Target, a LAGLIDADG homing endonuclease domain-containing protein from Bacteria candidate phyla: MLTKDYIVGLVDGEGSFTAYVRNPDQINRTTRRVKIEPRFYVKLIEKDKVILDALKEYFKCGNVYFQKDNRENHQHCYRFEVANRTDLAEIIIPFFKENRLRFPSKRYDFQIFCEIMRRIRKGEHLIPSGLRDLYKLKQKMH

Starting design, a 64-residue minibinder: QEYSEDLLLFLRVYRRLEAEERRAARGGRRRRRRRTRRAIAALLDNARDYFDPEELAQFLAAIQ

The two are predicted to dock like this:
Amino acid sequence: MLTKDYIVGLVDGEGSFTAYVRNPDQINRTTRRVKIEPRFYVKLIEKDKVILDALKEYFKCGNVYFQKDNRENHQHCYRFEVANRTDLAEIIIPFFKENRLRFPSKRYDFQIFCEIMRRIRKGEHLIPSGLRDLYKLKQKMH
Amino acid sequence: QEYSEDLLLFLRVYRRLEAEERRAARGGRRRRRRRTRRAIAALLDNARDYFDPEELAQFLAAIQ
């Protein structure tokens, strides 16, 4: 079983807090349902998949997906991913608030991710101005 | 009867906007009132695309 400190170190190095946010100036009716997708994931090479399975067991949420790399001469990867908004808000975010990340860049991205999640849970993305503000906020993540 | 998490979120946003519209009307803030009305219209349009017919009916009934 993984320890808290091990997970923090792993996520500092290999973890991602991210969100897809559709540019509201490009929204049309055929694609408006997919407006914002916050995600937490860890991507590792195929032979290290056992660590991703251990993350899923530790958090008791998320999924492990095969991730084909279409670039030639690159190893295939697996991704442990949490995209369920309740799991992000009630499991992932509280864990990393209690067990602080140490890389300044990762902490910054985590802070932006938390603010995005706070706004999504209030429904701000359901209004054009709120989605526009979220788009600007997401652009601060790299 | 019972509302999904998404339906509750849409309702919460609608009620917030409705309250904002009433405050803007009371204060004579015409530009803010128009902006809020457009936001309500956009929310309703999103709801029509987001929900199946049963949930949409629940949403529309709840905001009457």
């Amino acid at each position: 079983m993984l320890t808290k400190d091990y997970i923090v170190g792993l996520v500092d190095g290999e973890g991602s807090f991210t969100a897809y946010v559709r540019n509201p100036d490009q929204i049309n009716r055929t694609t408006r349902r997919v407006k914002i997708e916050p995600r937490f994931y860890v991507k590792l090479i195929e032979k290290d998949k056992v660590i991703l399975d251990a993350l899923k067991e530790y958090f008791k949420c998320g999924n492990v997906y095969f991730q084909k790399d279409n670039r030639e001469n690159h190893q295939h990867c697996y991704r442990f991913e949490v995209a369920n908004r309740t799991d992000l808000a009630e499991i992932i975010i509280p864990f990393f608030k209690e067990n602080r990340l140490r890389f300044p860049s990762k902490r910054y991205d985590f802070q932006i991710f938390c603010e995005i999640m706070r706004r999504i849970r209030k429904g701000e993305h359901l209004i054009p101005s709120g989605l526009r503000d979220l788009y600007k906020l997401k652009q601060k993540m790299h | 009867q019972e509302y999904s998490e998404d339906l509750l979120l849409f309702l919460r946003v609608y009620r917030r906007l409705e309250a904002e519209e009433r405050r803007a009307a009371r204060g004579g803030r015409r530009r803010r009132r128009r902006r809020t009305r457009r936001a309500i219209a956009a929310l309703l349009d999103n709801a029509r695309d987001y929900f199946d017919p049963e949930e949409l009916a629940q949403f529309l009934a709840a905001i009457q």

The site comprised a mostly helical stretch of the target, R120s region I120 to S129, and a basic loop around target R32, R33 and V34. Below, target residues are identified as such, and all others belong to the binder. None of these binders was made or assayed; all structures and binding effects were computed.

In helix 1 of the starting design, L9, F10, V13 and L17 covered a nonpolar patch formed by target G123, L126 and I127, while R12 and R16 hydrogen-bonded to the backbone of target R121 and K122, respectively. In helix 2, A42 rested on target P128, L43 on target L126 and Y50 on target R33. N46 hydrogen-bonded to target K35 and the backbone of target L126, and D49 formed a salt bridge with target R32. Each trial modified the baseline, meaning the best design so far.

## Trial 1: E5S+Y50P

The predicted effect of E5S+Y50P was a large reduction in target engagement. E5 had only grazed target T86, whereas Y50 had lain against target R33. The variant could not be placed reliably on the target and was discarded. Proline removes the aromatic ring and may have distorted helix 2, although the two substitutions were not separated.

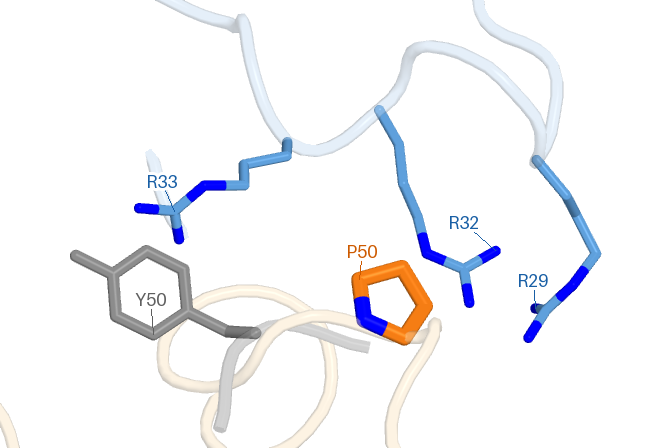
Y50P overlaid on the earlier design's pose, with the old side chain in gray, the new one in orange and target R29, R32 and R33 in blue. Only one of the repeated predictions is pictured each time, with dashes for its possible hydrogen bonds; the text counts only contacts that most of the models share.

## Trial 2: L17A

L17A was neutral for predicted binding and was not kept. Alanine lost leucine's contact with target I127, and the binder shifted, taking F10 off target L126 and V13 off target G123. New contacts may have compensated: E5 met target R85, while D6 formed a salt bridge with that arginine and a hydrogen bond to target H125.

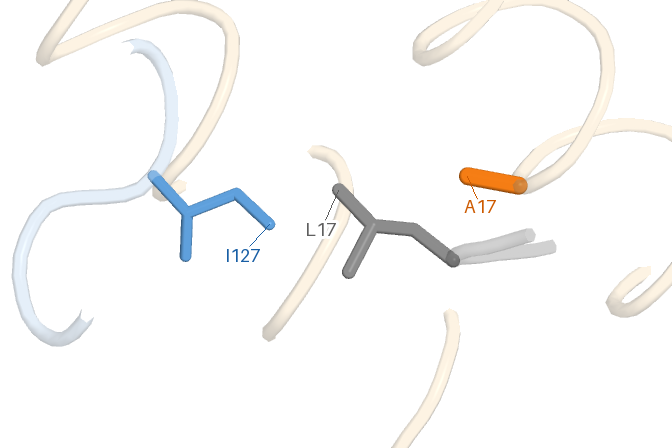
L17A beside target I127.

## Trial 3: R35A

Compared with the baseline, the binder carrying R35A showed essentially no change in predicted affinity. Neither arginine nor alanine at this helix 2 position made a lasting target contact, which probably explained the tolerance. R35 was retained.

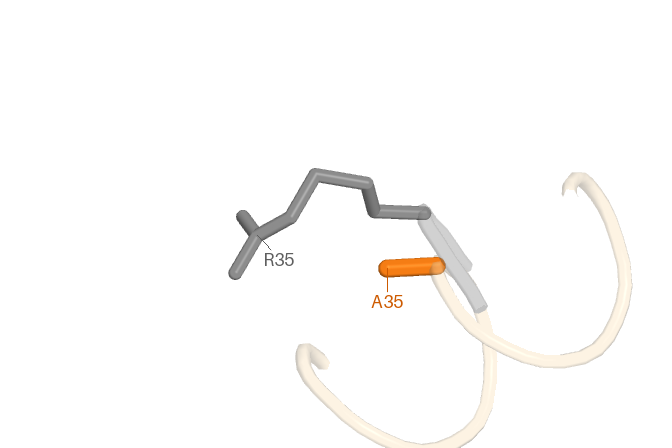
R35A, with no target residue near enough to be drawn.

## Trial 4: R12Y

R12Y left modelled binding about where it was. Arginine's hydrogen bond to the backbone of target R121 gave way to a glancing tyrosine contact with target K122. The binder moved, separating L9 and F10 from target L126 and L17 from target I127. As in trial 2, E5 and D6 reached target R85 and D6 reached target H125, possibly offsetting the losses. The baseline stood.

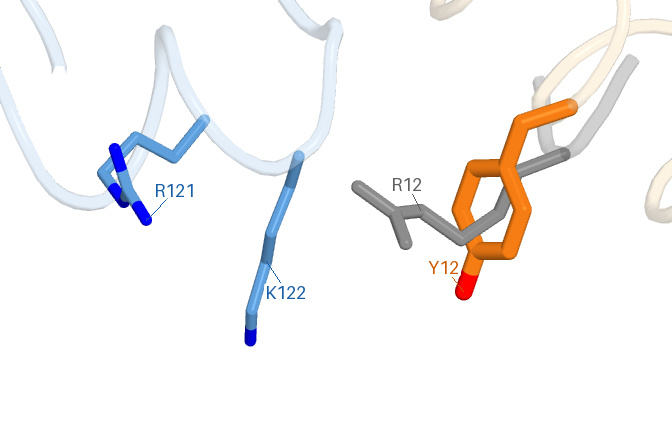
R12Y beside target R121 and K122.

## Trial 5: T36V+A39D

With T36V+A39D, predicted target engagement improved, and the pair entered the baseline. Position 36 had no persistent target contact before or after. Nearby in helix 2, A39 had scarcely reached target I127, whereas the larger aspartate settled against it. That contact may have contributed, but an indirect effect of valine could not be excluded.

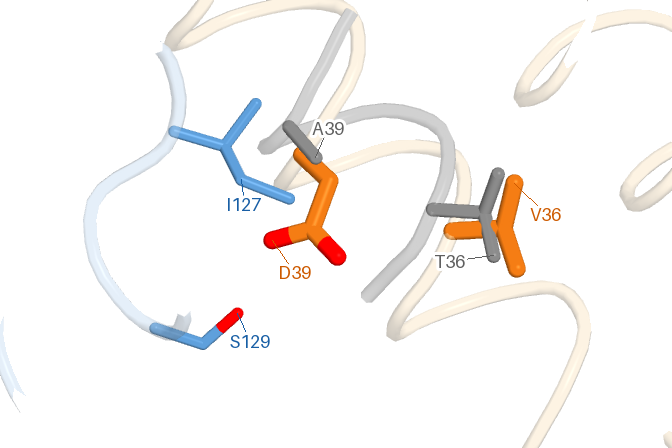
T36V+A39D, shown with target I127 and S129.

## Trial 6: Y50E

Y50E was strongly unfavorable for predicted binding and was dropped. Tyrosine had lightly touched target R32 in this baseline, and glutamate only skimmed target R33 and K35. Elsewhere, F10 left target L126 and R12 lost its hydrogen bond to the backbone of target R121. The ring may therefore have helped to seat the binder despite its slight direct contact.

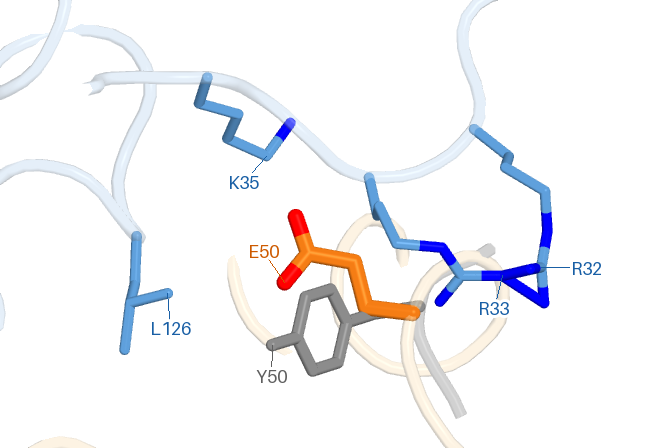
Y50E with target R32, R33, K35 and L126.

## Trial 7: L43Q+D49E

Relative to the baseline, the binder carrying L43Q+D49E lost predicted affinity and was set aside. L43 had covered target L126 and I127, but glutamine held no stable contact. Position 49 exchanged a marginal contact with target R32 for one with target P128. The binder shifted, gaining salt bridges from E5 and D6 to target R85, while F10, R16 and D39 lost their contacts with target L126, K122 and I127, respectively. A polar side chain facing the nonpolar patch was a plausible cause, though L43Q was not tried alone.

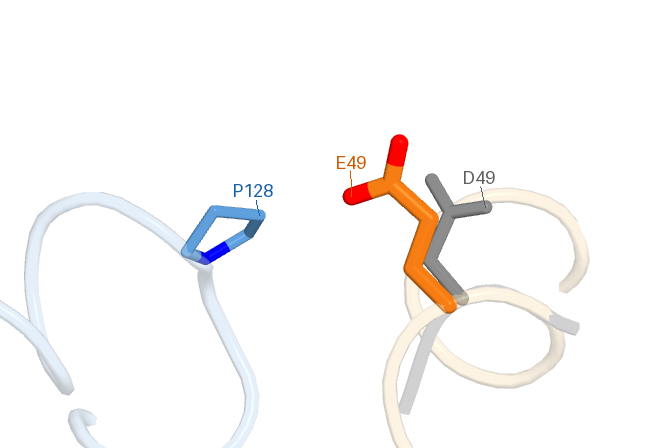
D49E near target P128, with the old binder overlaid on the new pose.

## Trial 8: V13H+R16Y

V13H+R16Y pushed modelled binding sharply downward, so the baseline remained. V13 had fitted against target G123 and I127, and R16 had hydrogen-bonded to the backbone of target K122. No dependable bound arrangement emerged for the variant. Histidine may have been too bulky or polar for valine's place, and tyrosine may have failed to reproduce arginine's bond; their shares were unresolved.

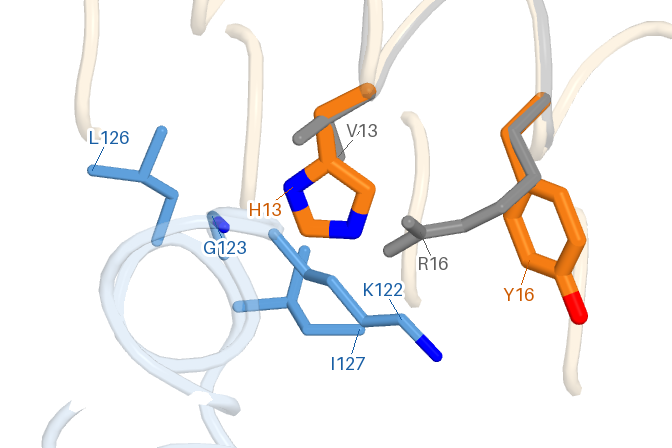
V13H+R16Y overlaid on the earlier design's pose, with target K122, G123, L126 and I127.

## Trial 9: E54V

Predicted target engagement with E54V was comparable to the baseline. This helix 3 position formed no consistent target contact as either glutamate or valine, and the substitution was not carried forward.

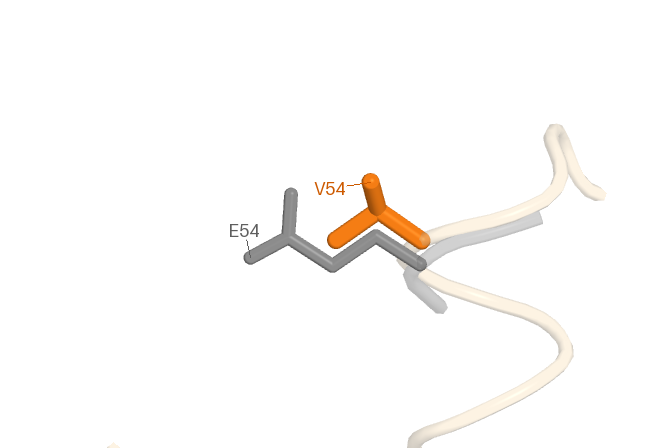
E54V, with no target residue within drawing range.

## Trial 10: A42G

A42G was favorable for predicted binding and joined the baseline. Removing the methyl group loosened the contact with target P128, while D39 gained a hydrogen bond to target S129. Glycine usually costs helix stability, but here it may have given helix 2 room to settle into a better hydrogen-bonding geometry.

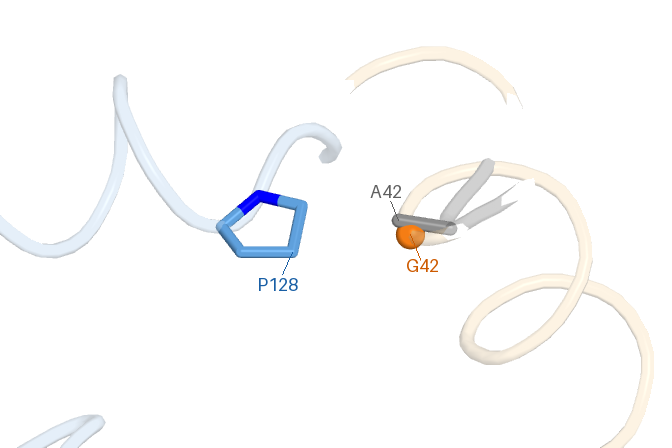
A42G beside target P128.

## Trial 11: E2N

The binder carrying E2N showed about the same predicted affinity as the baseline. Position 2 lay in the N-terminal loop, where neither side chain engaged the target steadily. E2 was retained.

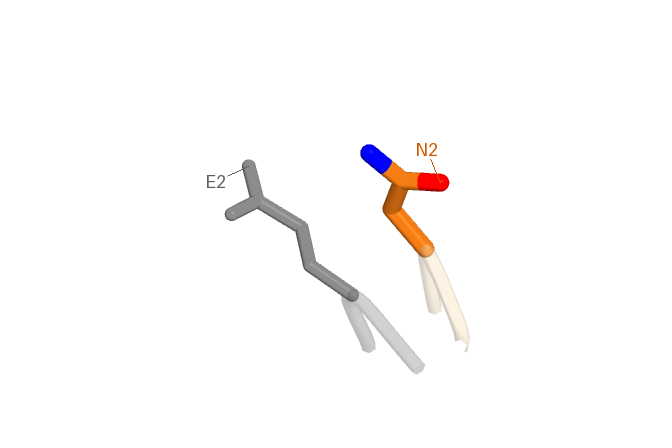
E2N, with no target residue close enough to appear.

## Trial 12: Y50E

Y50E, now in the background containing G42, drove modelled binding steeply downward and was again rejected. Tyrosine had brushed target R33, and glutamate formed a salt bridge with target K35, but F10 once more lost target L126. An exposed charge pair apparently could not replace the ring and the packing that accompanied it.

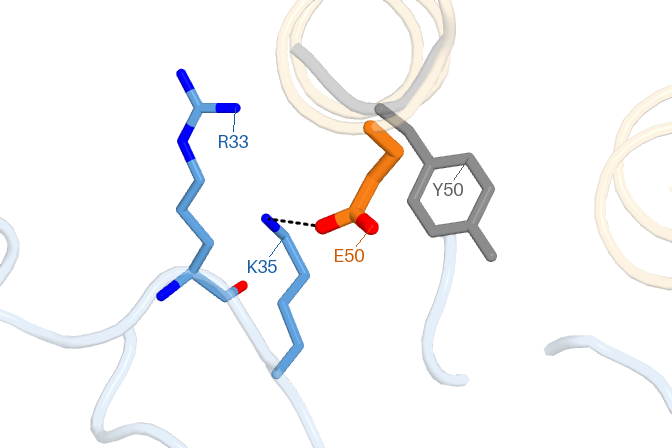
Y50E with target R33 and K35.

## Trial 13: F10L+D45E

F10L+D45E reduced predicted target engagement, and neither substitution was kept. Leucine preserved phenylalanine's contact with target L126, while E45 lost the faint contact that D45 had made with target R32. The binder repositioned, adding a salt bridge from D6 to target R85, packing of N46 against target P128 and a hydrogen bond from Y50 to the backbone of target H125. These contacts did not explain the decline.

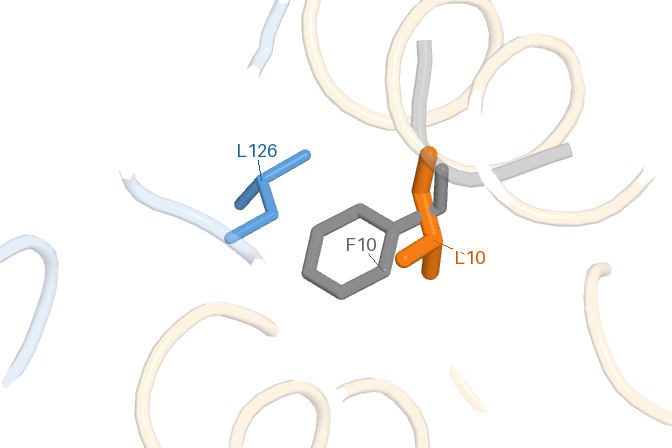
F10L beside target L126.

## Trial 14: L17K+D39K

L17K+D39K was highly unfavorable for predicted binding and was discarded. Both original residues had rested on target I127, and D39 had also hydrogen-bonded to target S129. The variant had no well-defined placement. Two positive charges around a nonpolar side chain were probably costly, although either lysine could have dominated.

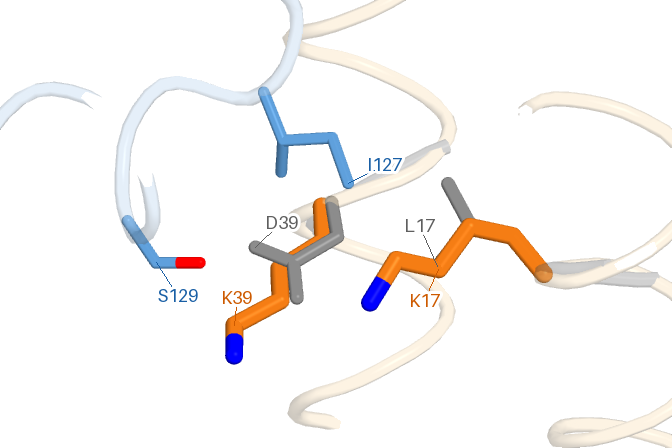
L17K+D39K overlaid on the earlier design's pose, with target I127 and S129.

## Trial 15: D39L

Against the baseline, the binder carrying D39L showed a large loss of predicted affinity, so D39 stayed. Leucine only grazed target I127 and S129, and its side chain could not make aspartate's hydrogen bond to the serine. This suggested that position 39 benefited more from a hydrogen-bond acceptor than from added hydrophobicity.

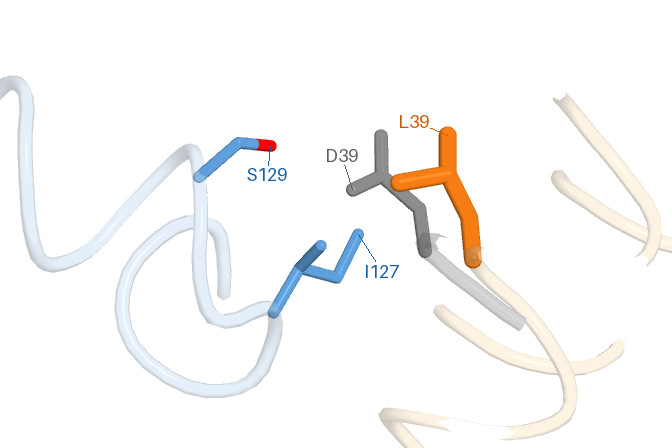
D39L with target I127 and S129.

## Trial 16: E5P+D39E

E5P+D39E moved modelled binding upward and became part of the baseline. Position 5 had no sustained target contact as either residue. E39 gave up aspartate's packing on target I127 but lay against target S129, hydrogen-bonding to both its side chain and its backbone. D49 also gained a hydrogen bond to the backbone of target R33, and Y50 settled onto target R32. Glutamate's longer reach offered a likely explanation, but proline near the start of helix 1 may also have contributed.

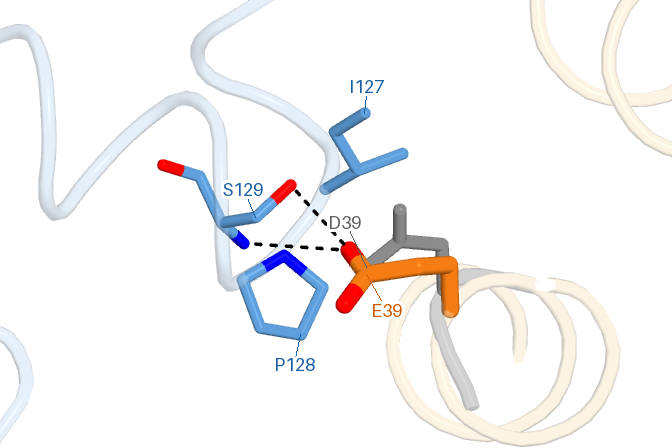
D39E with target I127, P128 and S129.

## Trial 17: F10L+D49E

The predicted effect of F10L+D49E was greatly reduced target engagement, and the baseline was kept. Leucine again maintained contact with target L126. Position 49 traded its hydrogen bond to the backbone of target R33 for salt bridges with target R22 and K35. N46 and Y50 gained contacts with target K35, while N46 lost its packing against target V34. The altered fit along the loop may have outweighed the new charge pairs, but a cost from the smaller residue at position 10 was also possible.

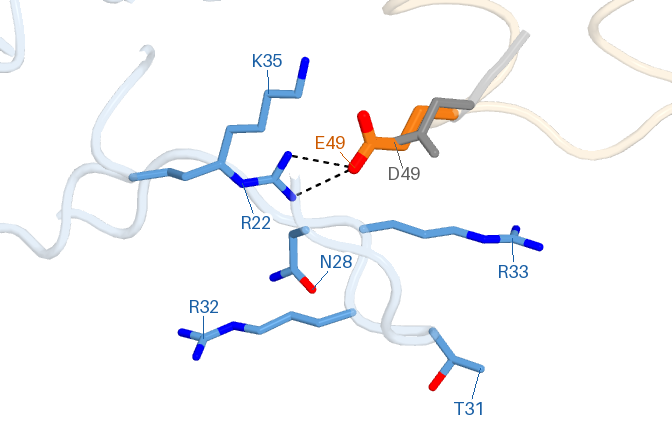
D49E with target R22, N28, T31, R32, R33 and K35.

## Final design and target preferences

The best design came from trial 16 and carried E5P+T36V+A39E+A42G. Its predicted binding was far better than that of the starting design.

Final sequence: QEYSPDLLLFLRVYRRLEAEERRAARGGRRRRRRRVRREIAGLLDNARDYFDPEELAQFLAAIQ

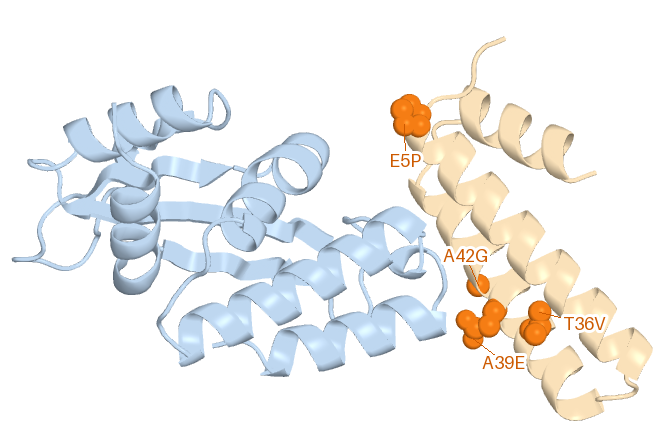
The final complex, with the target in pale blue, the binder in pale orange and the side chains that differ from the start as orange spheres.

The predictions favored nonpolar coverage of target G123, L126 and I127, supplied by L9, F10, V13, L17 and L43. Variants placing polar or charged residues at positions 13, 17 or 43 all fared worse, as did both containing F10L, although each carried a second substitution. Alanine was tolerated at position 17, with a shift in the binder's placement.

Around this patch, the preferred design hydrogen-bonded to the target backbone through R16, E39, N46 and D49, which reached target K122, S129, L126 and R33, respectively. Position 39 favored an acidic side chain able to bond to target S129, and position 42 favored glycine over alanine opposite target P128. At the basic loop, the best model kept tyrosine at position 50 against target R32 and aspartates at positions 45 and 49, with D45 forming a salt bridge to target R33.

The predictions argued against leucine, and probably lysine, at position 39, and against glutamate, and probably proline, at position 50. Single substitutions away from the interface, at positions 2, 35 and 54, changed little. Additional salt bridges brought no predicted gain when they came at the expense of existing packing or backbone hydrogen bonds.